# Side chains at the interface of a minibinder and a rhodanese domain

A tyrosine on a β-strand is the landmark of this site on a rhodanese domain-containing protein from Pseudomonadota. The site also includes small aliphatic residues, several loops and a helical tryptophan. Every structure and binding effect described here is a model prediction, and experiments could show otherwise.

Target sequence: MFIDVRTRTEAMFVGMPSAVDALVPFVETEDLMTTWDNARSAYKLEPVQDFVPEINRRLKEKQLTKEDIVVLICRSGDRSSRAVNRLAEDGFKRVYTVADGFEGDMSKDGRRNVNGWKNADLPWSYKLDKSKMYFAK

Starting minibinder, 84 residues: MIFAMFEADDKSILDKKTLDLEYDGIPIIATIPSKAVPANGDPNSVLLVIKNKSDSDKLDEIIDEVIELIEKKYGLKLLKIFKN

Predicted structure:
């Protein structure tokens, strides 16, 4: 199973790998995005509480288990690295992160033009599939 | 095209960007867009995008043979084929 763990707005505005089975955000913004994270120079991102339950739901939907291979991708590898470690703590046996992510590393001039799925011209699209999307309860 | 993940026995392959091979007269290109990293570990796997140069439908018919050739030629072990 191949899972995108980026935010919903990232999928919507940056695009999404075509091979991804689902979007399951590891972190998300607050509903109204009222809080700034000075250390990251960005709107604050919070852990998604139902991250593991949603991953388990997507596995069950495909008749897979924690014994099956799960690959995670995020923007540049940081969130997906933390997310696979979180899944391993919950008994997932074969979890991997995509090292370079979807957009890849930032260059010294502040652009993401170095590596990553999108820069490598791998299959991706701005057209989202609703069945793959995440909807909070 | 076919997207797959392989474990690398020889970690020198982690630095390659493409693998070129031929099966039954059909030129095959495998691109390595990224490495895969297990939980709490170092990179040990590669992500491959496998294409035939002619864009023929024959890749789906021969994919099992192509994977076996990749495994033997480059010391890779198939972990997963991803479906769109």

In the starting model, the binder's K35, V37 and A39 form backbone hydrogen bonds with the target's A99, T97 and V95, respectively, like paired strands in a sheet. Each step edits the binder and is compared with the parent sequence, the best design up to that point.

## Step 1: A39I

The binder's loop residue A39, which rests on target V84 and bonds to the V95 backbone, becomes isoleucine. Predicted affinity is lower. I39 touches target V84, A88 and V95, but the backbone bond disappears, as does that from binder N40 to target N85. The branched side chain probably holds the loop too far out for hydrogen bonding.

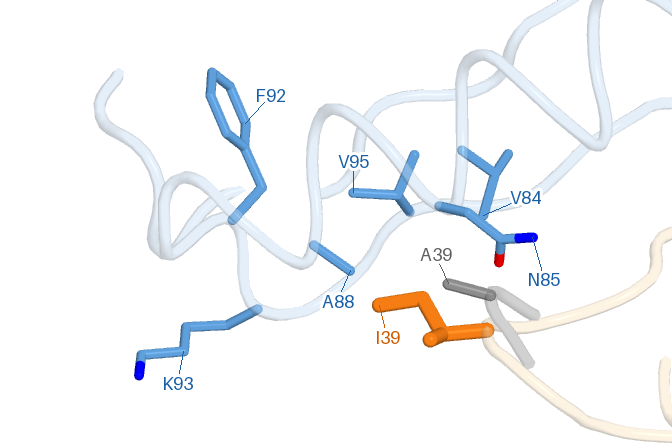
A39I near target V84, A88 and V95, with the old side chain gray, the new one orange and target residues blue. Here and below, any dashes link polar atoms that lie close in one sampled model; some don't hold up in repeat predictions, and the text doesn't count them.

## Step 2: M5Y + A36N + L79F

All three original strand residues contact target Y96, and M5 also reaches V71. Predicted binding is greatly reduced, and no reliable arrangement of the complex emerges. Two added rings and a polar amide may overload the space around the tyrosine, though their effects cannot be separated.

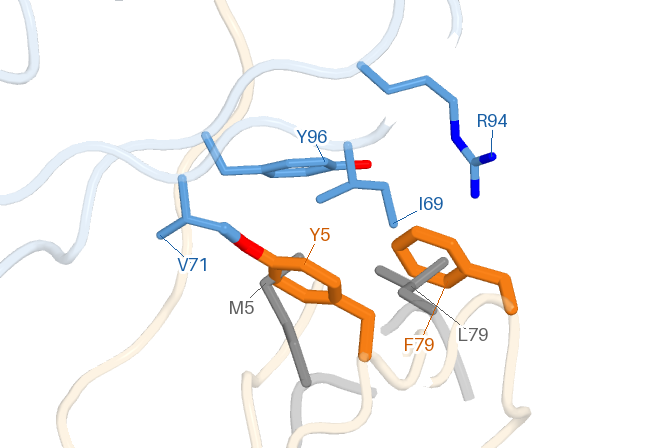
M5Y and L79F with target I69, V71 and Y96.

## Step 3: A39K

Lysine replaces the alanine lying against target V84 and V95. The edit is predicted to destabilize the complex. K39 touches only target A88, and the same two hydrogen bonds vanish as with isoleucine. That such different side chains share this effect suggests a problem of size.

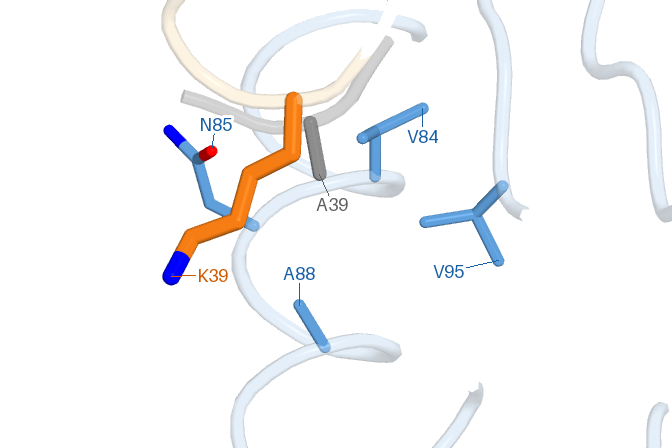
A39K beside target V84, N85, A88 and V95.

## Step 4: K35F + V37N + P38I

These edits fall in the binder's pairing strand, where K35 bonds to target A99, V37 to T97, and P38 leans on Y96. Predicted affinity is far lower, with no dependable placement of the binder. Asparagine favors strands less than valine does, and removing proline frees the backbone, so the pairing may be disturbed; no single edit can be blamed.

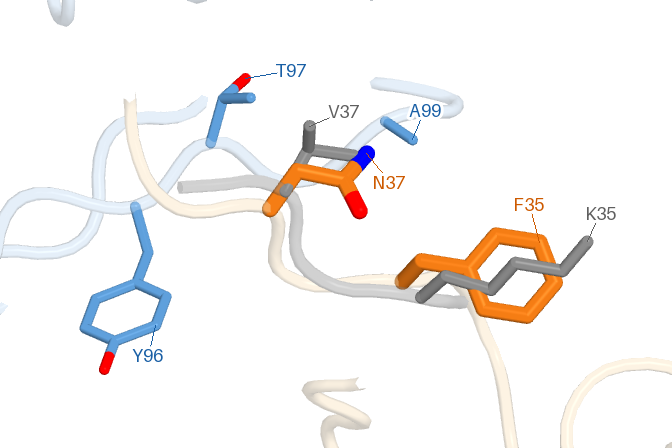
V37N and K35F alongside target Y96, T97 and A99.

## Step 5: A39L + N44L + K80R

In the parent sequence, A39 meets target V84 and V95, N44 grazes Y96, and K80 lies on I69. The combination is predicted to destabilize the complex severely, leaving its geometry uncertain. Crowding at position 39 would fit the earlier steps, but the other edits may contribute.

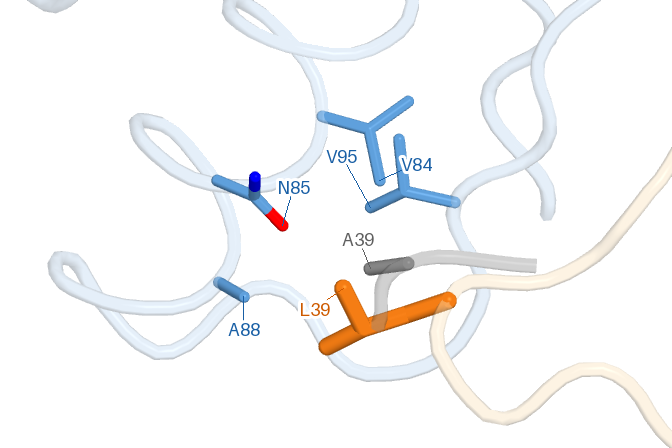
A39L near target V84, A88 and V95.

## Step 6: K35R

K35, which bonds to target A99 through its backbone, becomes arginine. Predicted binding is essentially unchanged. R35 keeps the bond, as expected when a similar side chain is placed on a backbone-mediated contact.

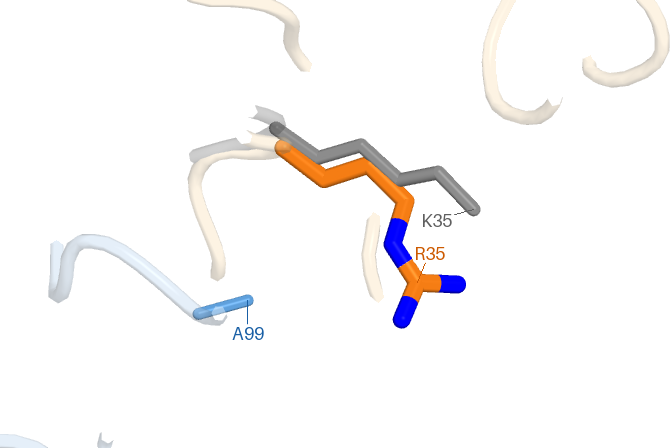
K35R next to target A99.

## Step 7: L79W

Tryptophan takes the place of the binder's strand leucine against target Y96. Predicted affinity is lower. W79 touches both I69 and Y96 on the target, so lost contact does not explain the result; the large, rigid ring may simply fit awkwardly.

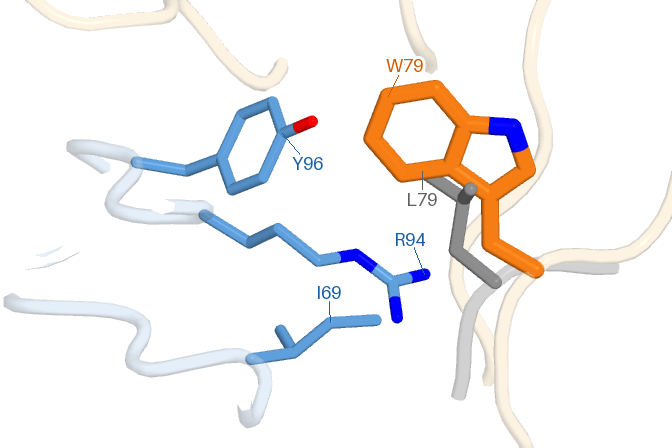
L79W with target I69, R94 and Y96.

## Step 8: P33G

The binder's loop proline, resting on target L122, becomes glycine. Predicted binding stays about the same. G33 only brushes target A120 and L122, suggesting that the proline's contact contributes little.

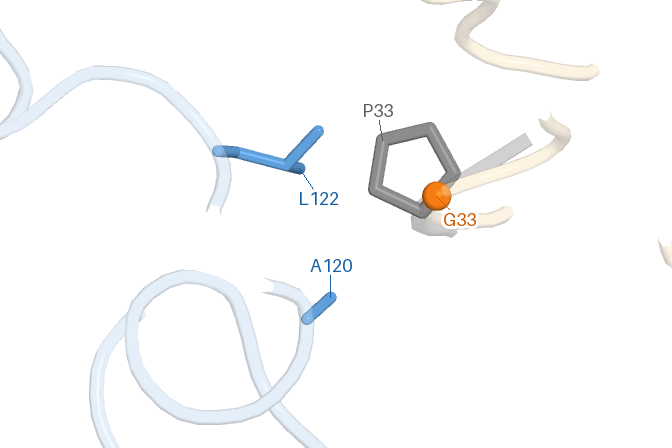
P33G near target A120 and L122.

## Step 9: V37K + V49A + L79V

Three strand positions change: V37 pairs with and lies against target T97, V49 touches L122, and L79 touches Y96. Together the edits are predicted to stabilize the complex, and all three enter the parent sequence.

K37 keeps the T97 contacts and adds a hydrogen bond to target S81. A49 largely withdraws from L122, while V79 meets both I69 and Y96. Elsewhere, binder E7 gains a hydrogen bond to target Y96, and binder F3 shifts from W117 to L122 and P123. Binder M1 and A36 lose their packing against target P123 and Y96, respectively. The two smaller side chains may let the surfaces settle differently, but credit belongs to the set.

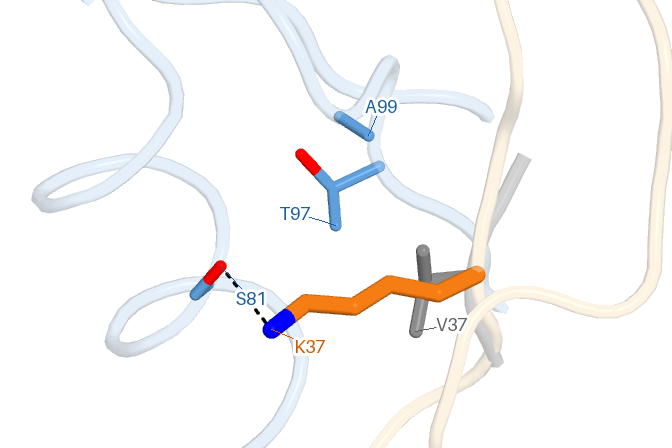
V37K with target S81, T97 and A99.

## Step 10: E7M

The binder's strand residue E7, which lies against target Y96 and hydrogen-bonds to it, becomes methionine. Predicted binding is sharply reduced, and the model finds no convincing pose. Methionine offers similar length without the carboxylate, which suggests that a polar partner for the tyrosine matters here.

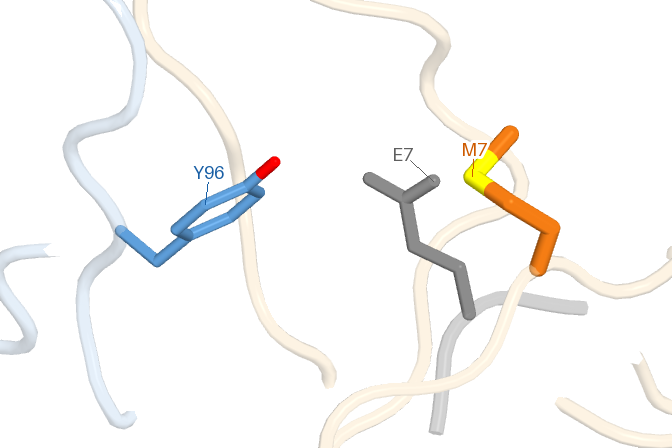
E7M beside target Y96.

## Step 11: K83M

Methionine replaces a binder loop lysine that scarcely reaches target A19. Predicted affinity is roughly level. M83 makes no consistent target contact, as befits a peripheral position, and binder L47 loses its contact with target W117 without evident cost.

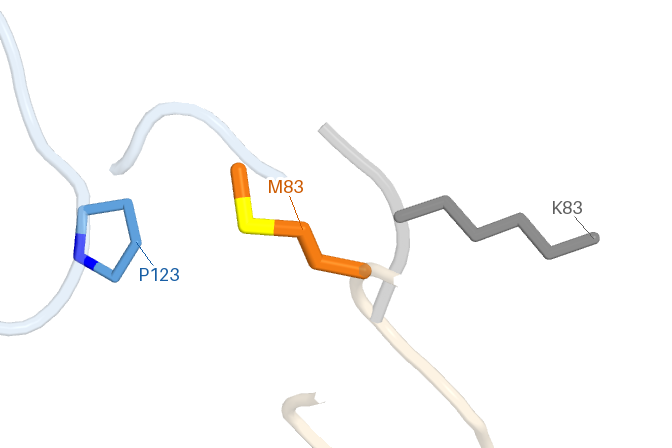
K83M near target P123.

## Step 12: F3I + A36R + L47Y

Before these strand edits, F3 sits on target L122 and P123, A36 skims T97 through A99, and L47 touches W117. Predicted affinity is much lower, and no trustworthy complex forms in the model. Arginine could crowd the paired strands, or tyrosine the hydrophobic patch, but neither is tested alone.

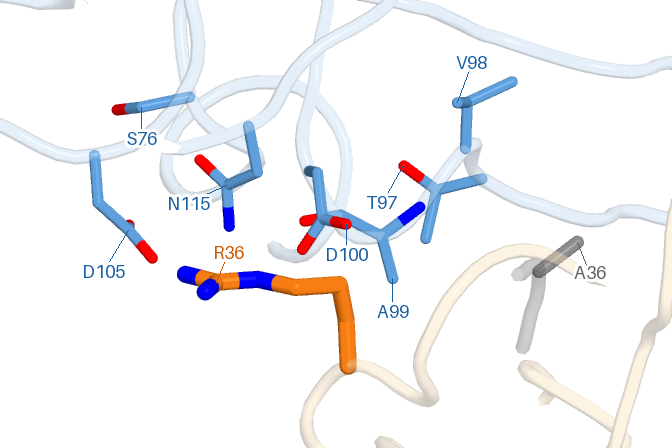
A36R near target T97, V98, A99 and D100, with the variant laid onto the earlier design's pose.

## Step 13: K80L

The binder's strand residue K80, now lying against the target's M1, becomes leucine. Predicted binding is improved, and the edit is carried forward. L80 contacts target V71, while binder F82 gains contact with target W117. Leucine probably suits this nonpolar surface because it can be buried without stripping water from a charge.

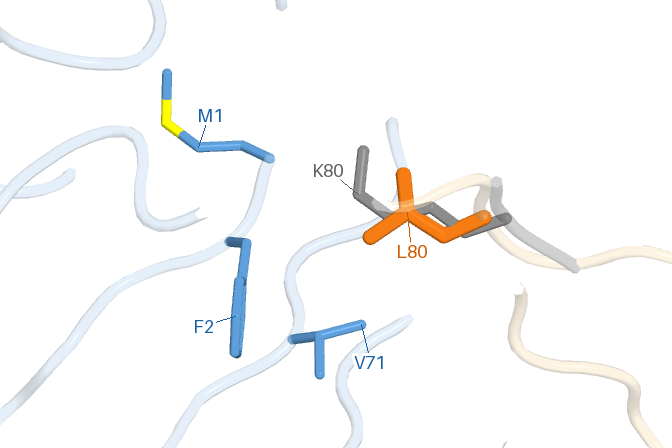
K80L with target M1, F2 and V71.

## Step 14: N84T

The binder's last residue, only lightly touching target S18, A19 and P123, becomes threonine. Predicted binding is effectively unchanged. T84 settles against P123, but a small contact at a probably mobile terminus seems worth little.

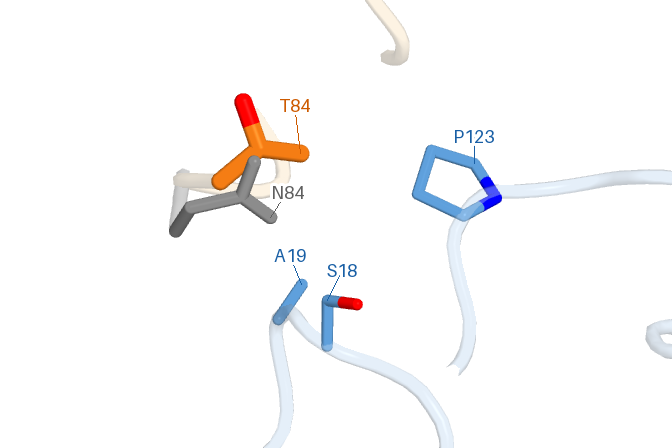
N84T near target S18, A19 and P123.

## Step 15: K37S

Serine replaces the lysine that bonds to target S81 and both pairs with and rests on T97. Predicted affinity barely moves, and K37 stays. S37 retains only the backbone bond to T97, while binder S34 gains a bond to the target's A99 backbone. Either that compensates, or the lysine side chain is not essential to the gain in step 9.

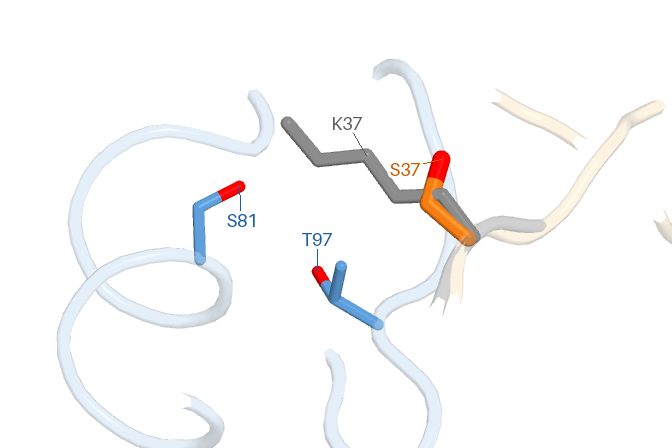
K37S beside target S81 and T97.

## Step 16: L47A

The binder's strand residue L47, here touching target V98 and W117, is cut back to alanine. This is predicted to destabilize the complex strongly. A47 makes no lasting target contact, and binder F82 loses target A19. The missing bulk probably leaves a cavity and removes support for neighboring side chains.

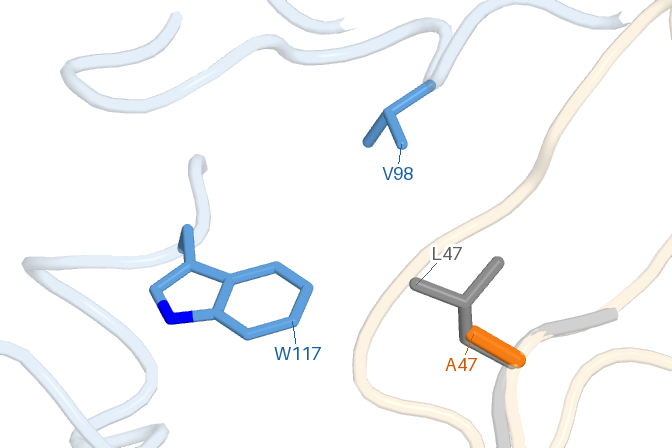
L47A with target V98 and W117.

## Step 17: F3L

Leucine replaces the binder phenylalanine on target L122 and P123. Predicted affinity is higher, and L3 joins the parent sequence. It touches target W117 and L122; binder M1 regains target P123 and binder S34 bonds to target D100, although L47 loses V98. The smaller, more flexible side chain may nestle better beside the tryptophan.

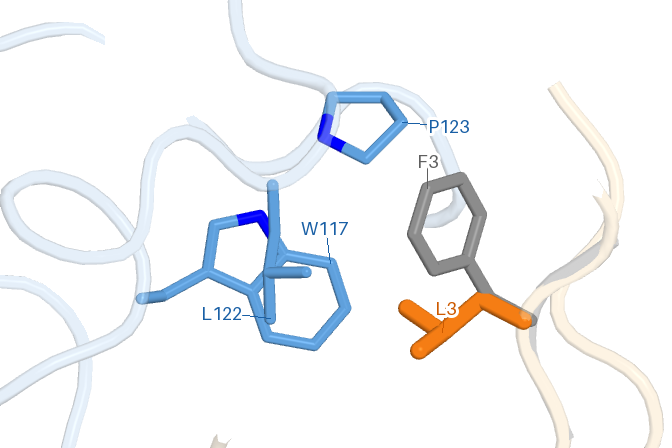
F3L among target W117, L122 and P123.

## Step 18: F82Y

A hydroxyl is added to the binder's loop residue F82, which contacts target F2, A19 and W117. Predicted binding is greatly reduced. Y82 keeps only A19, and binder L3 and S34 lose their contacts with target L122 and D100, respectively. The nonpolar pocket probably offers the hydroxyl neither room nor a partner.

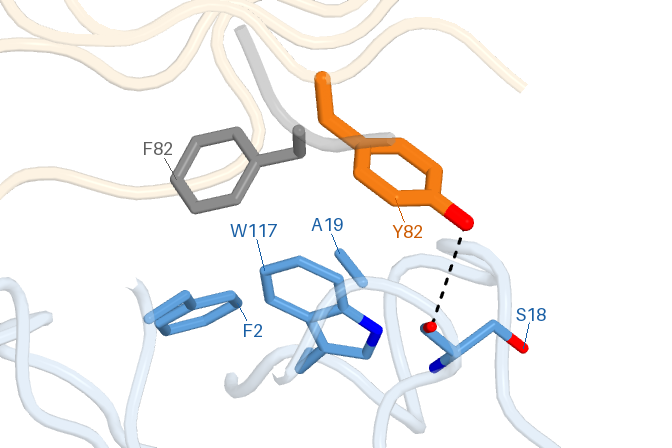
F82Y with target F2, A19 and W117.

## Step 19: S45T

The binder's strand serine, at the fringe of target Y96, becomes threonine. The edit is predicted to destabilize the complex. T45 remains marginal to Y96, so its own contacts explain little. Binder E7 gains packing on the tyrosine, but the bond from binder S34 to target D100 is lost and binder K83 approaches the like-charged target K62, hinting at an unfavorable shift.

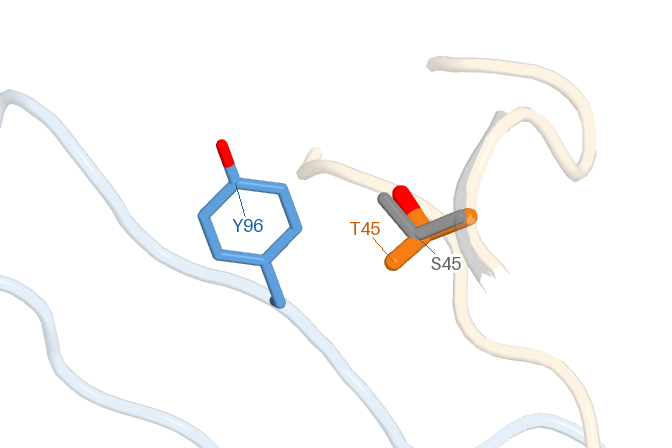
S45T beside target Y96.

## The resulting design

The best design is that of step 17, carrying F3L + V37K + V49A + L79V + K80L. Its predicted affinity is far higher than that of the starting design, and its interface is modelled with confidence.

Final sequence: MILAMFEADDKSILDKKTLDLEYDGIPIIATIPSKAKPANGDPNSVLLAIKNKSDSDKLDEIIDEVIELIEKKYGLKLVLIFKN

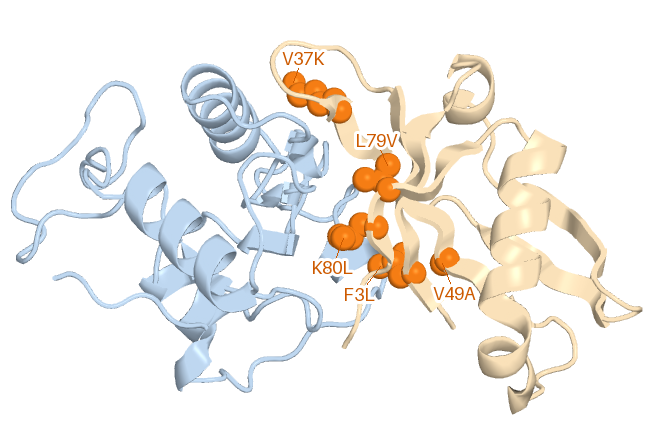
The final complex, with the target pale blue, the binder pale orange and side chains that differ from the start as orange spheres.

## What this target wants from a binder

The predictions favor a binder that pairs its backbone with target V95, T97 and A99. Binder position 35 accepts lysine or arginine and position 37 lysine or serine, whereas position 39 favors alanine over the larger residues tried. Around target Y96, the best model combines glutamate at binder position 7 as a hydrogen-bond partner with methionine at 5, valine at 79 and serine at 45.

On the nonpolar surface formed by target F2, A19, V71, W117 and L122, the predictions favor leucine at binder positions 3, 47 and 80, and phenylalanine at 82. Positions 33, 83 and 84 appear more permissive. The changes to avoid are bulk at 39 or 79, loss of the carboxylate at 7, branching at 45, truncation at 47 and a hydroxyl at 82.